The target is a Rieske domain-containing protein from Bacteroidota.

Target sequence: MLIKIANSPEEINFNGEGIALVTLAGKQICIIRNGDNYYACSATCPHASGDLAKGYIDVLGNIVCPVHQYKFNLKNGRHTGGEPYFLKTYQVQNQKDGIFLII

Starting binder sequence: MKEEILRRIEEVRGDLTDETINELMNMVFDAIEESPELKEEVEEIAYYEENEEIGEGIRRVAESQ

All structures and binding outcomes here are computed predictions, not measurements.

## Step 1: E53H

What does E53H, in the binder's fourth helix, do to the starting design?

The variant is predicted to bind worse. It gives up a negative charge, but neither design settles into a reliable position on the target, so no contact explains the result.

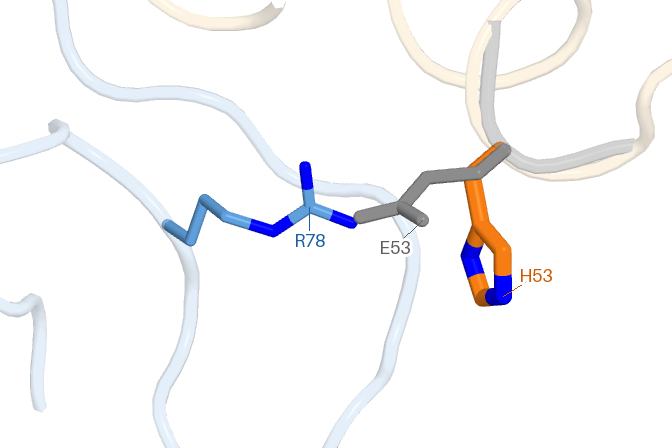
E53H near target R78, with the old binder overlaid on the new pose; old side chains are gray, new ones orange and target residues blue. In every panel, a dashed line is a polar contact in that particular model; the discussion ignores those that don't recur across predictions.

## Step 2: E33V and V61N

How does the starting design fare with E33V in helix 2 and V61N in helix 4?

The pair is a predicted loss. One site turns hydrophobic and the other polar, and the binder's placement stays uncertain.

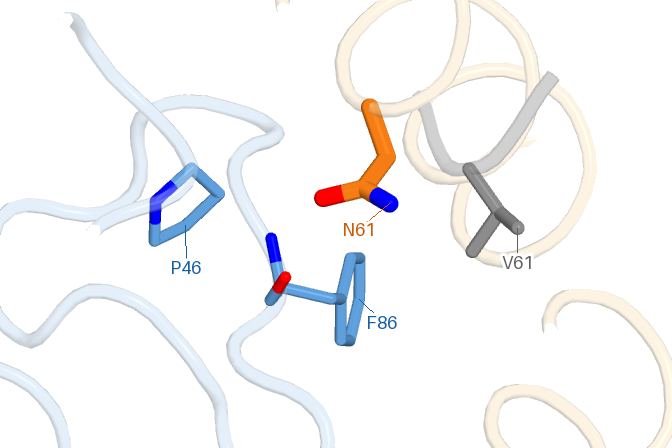
V61N near target P46 and F86, with the old binder overlaid on the new pose.

## Step 3: N26L and F29Y

What follows from N26L and F29Y, both in helix 2?

The binder is predicted to bind worse. An amide becomes a hydrocarbon and a ring gains a hydroxyl, but without a dependable complex their effects cannot be traced.

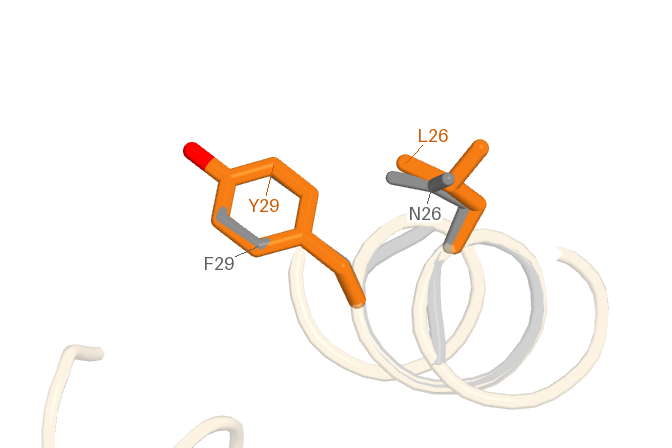
N26L and F29Y, with the old binder overlaid on the new pose and no target residue close enough to draw.

## Step 4: D30L

What is the effect of D30L, also in helix 2?

It gives a predicted loss. Leucine replaces a carboxylate with a greasy side chain, and there are still no trustworthy contacts to interpret.

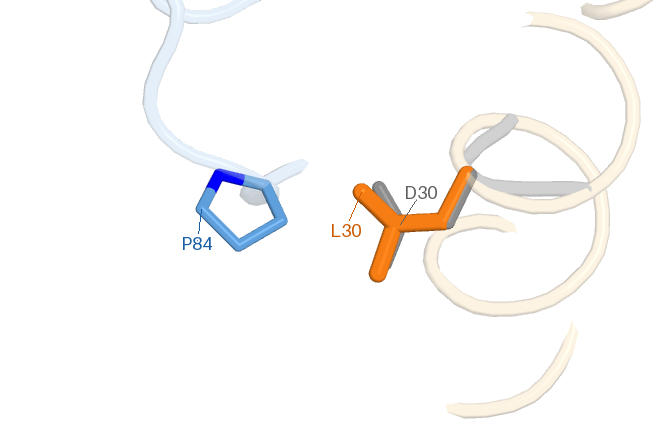
D30L near target P84, with the old binder overlaid on the new pose.

## Step 5: N22R and E33Q

What happens when N22R and E33Q make helix 2 more positive?

This variant is predicted to bind worse. Its position is unresolved too, so charge cannot be established as the cause.

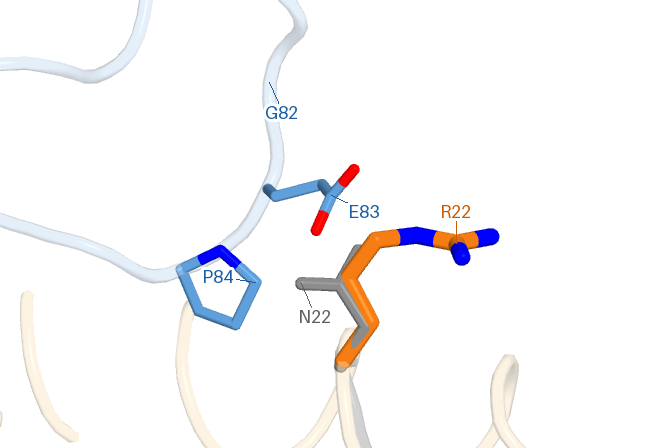
N22R near target G82, E83 and P84, with the old binder overlaid on the new pose.

## Step 6: E33N, E53D and E63S

How do E33N in helix 2 and E53D and E63S in helix 4 fare together?

They bring a predicted loss. Each shortens a glutamate, and no clear binding mode emerges. The starting design remains the best design so far.

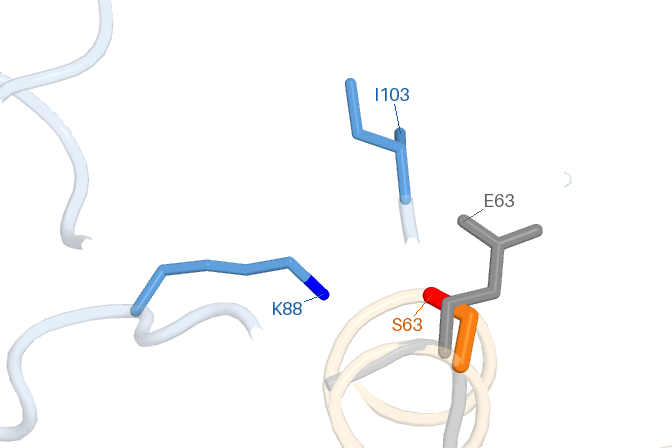
E63S near target K88 and I103, with the old binder overlaid on the new pose.

## Step 7: N22G and R59E

What comes of combining N22G in helix 2 with R59E in helix 4?

The result is a predicted gain, and both mutations are kept. The binder now has a defined position, with G22 grazing target N76 and R78, while E59 has no lasting contact. Removing a side chain may let helix 2 approach this loop, and the charge reversal may suit the target's basic residues. Neither mutation is tested alone.

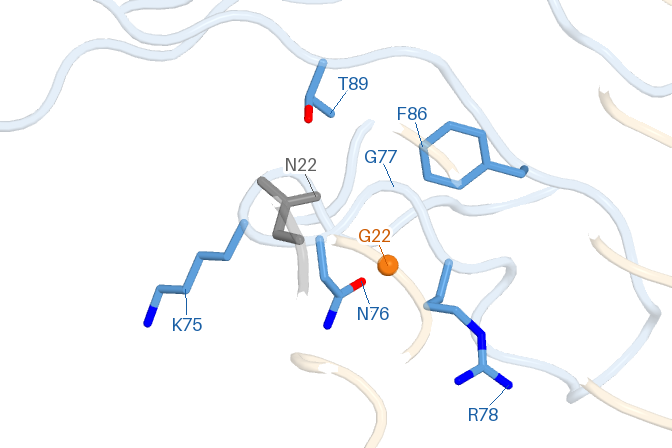
N22G with target K75, N76, G77, R78, F86 and T89.

## Step 8: I21L

What does the isomer swap I21L do in helix 2?

The binder is predicted to bind better, and L21 is carried forward. I21 lay against target R78, whereas L21 rests on target F86. Leucine branches farther from the backbone, which probably helps it reach this aromatic ring, a natural partner for a hydrophobic side chain.

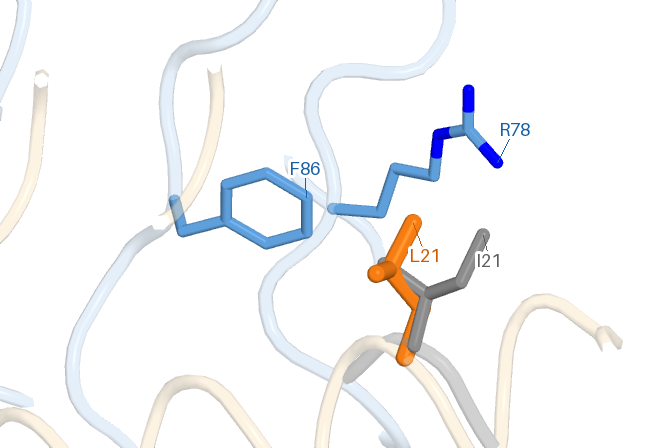
I21L with target R78 and F86.

## Step 9: E40K and E53L

How does the best design so far respond to E40K in helix 3 and E53L in helix 4?

It suffers a large predicted loss. Binder E53 formed a salt bridge with target R78, while E40 had no regular partner. The variant can no longer be placed reliably. The missing salt bridge or the added positive charge could contribute, but this step cannot separate them.

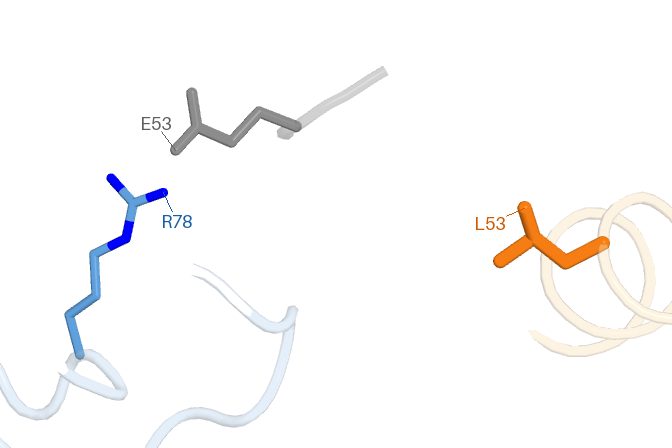
E53L near target R78, with the variant overlaid on the earlier design's pose.

## Step 10: D15E, E52P and E53L

What if E53L comes with its neighbor E52P and the loop mutation D15E?

This variant is predicted to bind far worse, and its placement becomes uncertain. Of the replaced residues, only E53 consistently engaged the target, through R78. Proline lacks a backbone hydrogen-bond donor and may distort helix 4, though its role is not isolated.

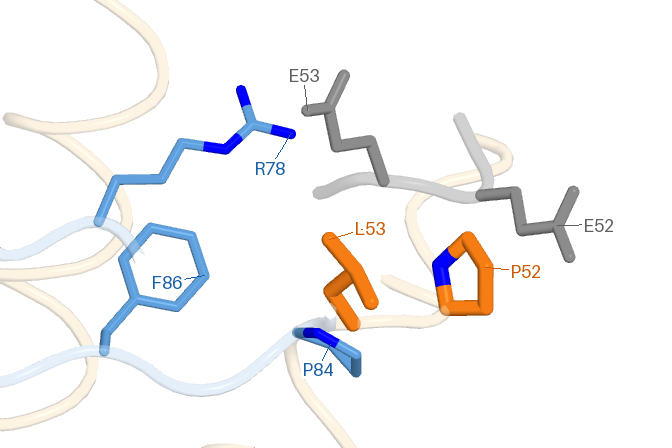
E53L and E52P near target R78, P84 and F86, with the variant overlaid on the earlier design's pose.

## Step 11: D15E, V42L and E53L

What if D15E and E53L are joined instead by V42L in helix 3?

The combination is predicted to bind better and becomes the best design so far. Binder position 53 trades its salt bridge for packing against target R78 and P84, plausibly because leucine suits arginine's hydrocarbon stem and proline's ring. Positions 15 and 42 have no persistent target contact before or after, and binder F29 loses touch with target F86.

The salt bridge is evidently dispensable here. E53L appears in both predicted losses and this predicted gain, so its accompanying mutations matter, and it cannot take sole credit.

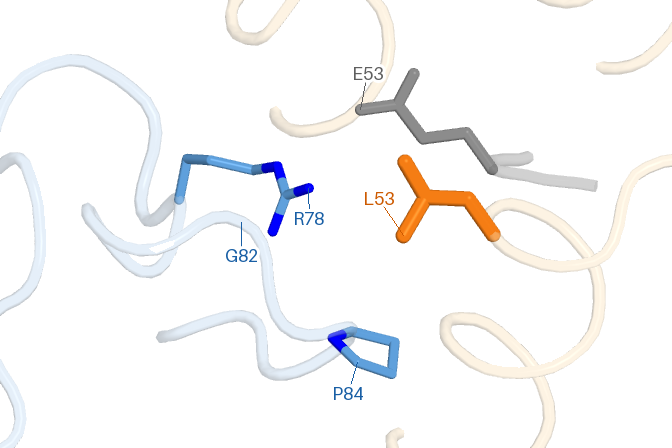
E53L with target R78, G82 and P84.

## Step 12: D30Y and L53M

What do D30Y in helix 2 and L53M in helix 4 do?

They produce a large predicted loss. Binder M53 keeps leucine's partners, target R78 and P84. Y30 lies against target K88 and I103 but gives up D30's salt bridge to K88, and binder E33 switches its salt bridge from target K27 to K88.

Binder F29 also regains target F86, and binder R60 adds a hydrogen bond to the backbone of target P84. These additions apparently fail to offset the rearranged charge pairs, although methionine's flexibility could also be a cost.

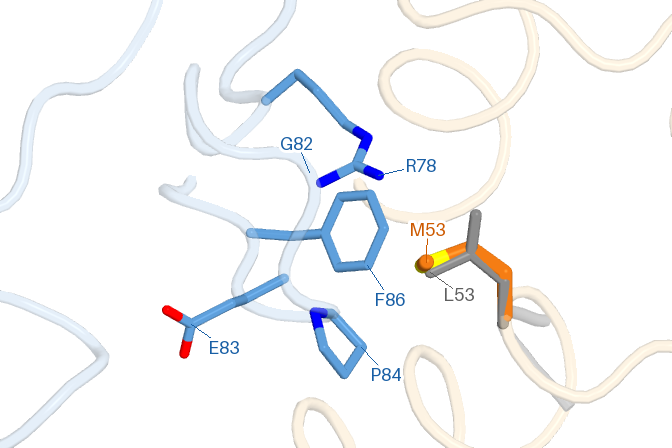
L53M with target R78, G82, E83, P84 and F86.

## Step 13: F29Y and Y47F

What happens when F29Y adds a hydroxyl in helix 2 and Y47F removes one in helix 3?

The design is predicted to bind better, and both mutations stay. Binder Y29 preserves F29's packing on target K88 and adds a hydrogen bond to the backbone of target F86. Position 47 has no sustained target contact either way.

The new bond is a plausible explanation, though Y47F may act indirectly. F29Y was part of a predicted loss in step 3, so any benefit probably depends on the surrounding sequence and an established binding position.

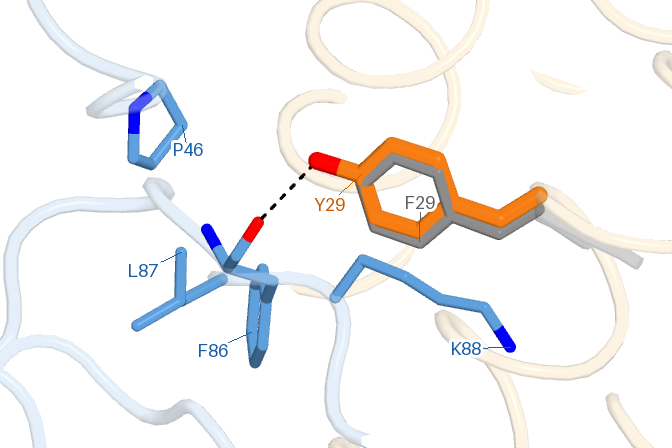
F29Y with target P46, F86, L87 and K88.

## Step 14: E19L

How does E19L, early in helix 2, affect the design?

It is predicted to bind far worse. Binder E19 only brushed target N76, yet with leucine the complex becomes ill-defined. So light a contact does not explain the result; an acidic side chain may simply suit this polar edge better.

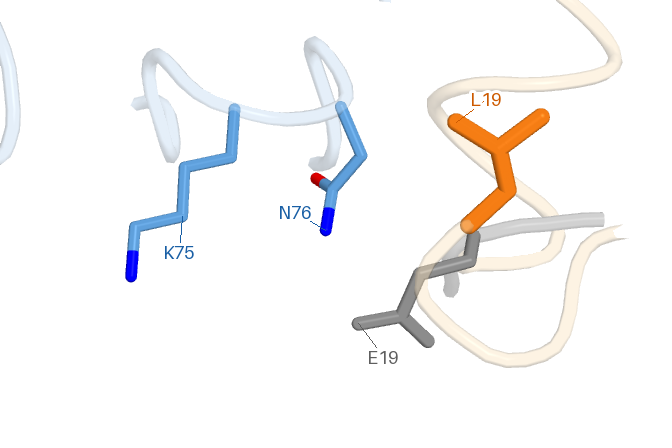
E19L near target K75 and N76, with the variant overlaid on the earlier design's pose.

## Step 15: M25W and Y29W

What is the effect of M25W and Y29W, a turn apart in helix 2?

The outcome is a large predicted loss, with no dependable placement. Binder M25 rested on target F86, while Y29 bonded to that residue's backbone and leaned on target K88. The bulky tryptophans may crowd this patch, and W29 lacks tyrosine's hydroxyl. Either mutation could be responsible.

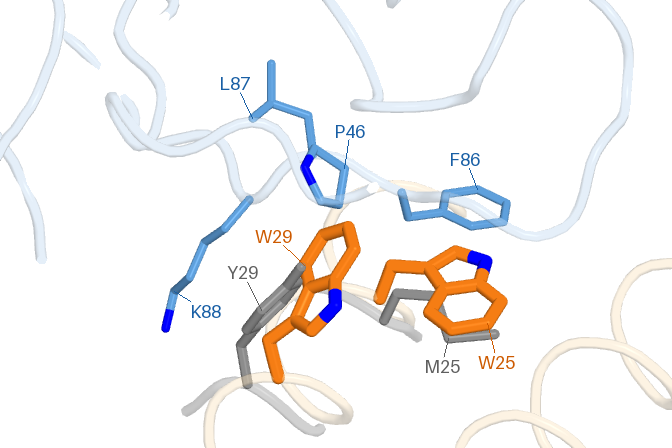
Y29W and M25W with target P46, F86, L87 and K88.

## Step 16: R60Y

What does R60Y do near the end of helix 4?

The variant is predicted to bind worse. Binder Y60 still sits against target P84 and Y85, but R60's hydrogen bond to Y85 disappears. Arginine's long, flexible side chain seems better able to pack and bond at once.

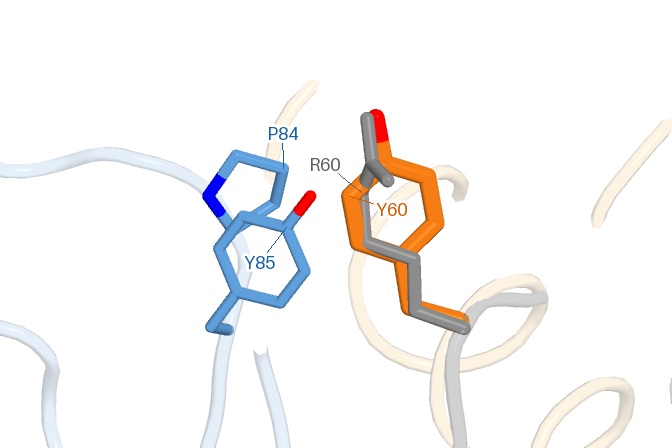
R60Y with target P84 and Y85.

## What the target wants

The best design overall comes from step 13 and carries D15E, I21L, N22G, F29Y, V42L, Y47F, E53L and R59E. It is predicted to bind far better than the start, with a confidently modelled interface.

Final binder sequence: MKEEILRRIEEVRGELTDETLGELMNMVYDAIEESPELKEELEEIAFYEENELIGEGIERVAESQ

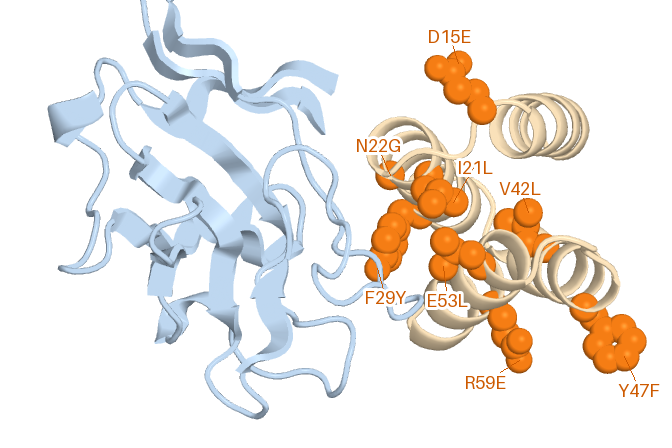
The final complex, with the target pale blue, the binder pale orange and side chains that differ from the start as orange spheres.

The predictions favor binder helices 2 and 4 covering a site made mostly of target loops. At its center, they favor moderately sized hydrophobic side chains: binder L21 and M25 on target F86, and binder L53 on target R78 and P84. Binder Y29 supplies both a ring against target K88 and a hydroxyl for the backbone of target F86.

Around this center, the favored design pairs acids with the target's bases: binder D18 with R78, D30 with K88 and E33 with K27. Binder N26 hydrogen-bonds to target T89, E56 rests on target P84, and R60 combines packing on target P84 and Y85 with a hydrogen bond to Y85. Glycine at binder position 22 may leave room for close approach.

The predictions disfavor leucine at binder position 19 and tyrosine at 60. With less certainty, because these mutations came in combinations, they also argue against tryptophans at 25 and 29, proline at 52, lysine at 40, and tyrosine at 30 together with methionine at 53.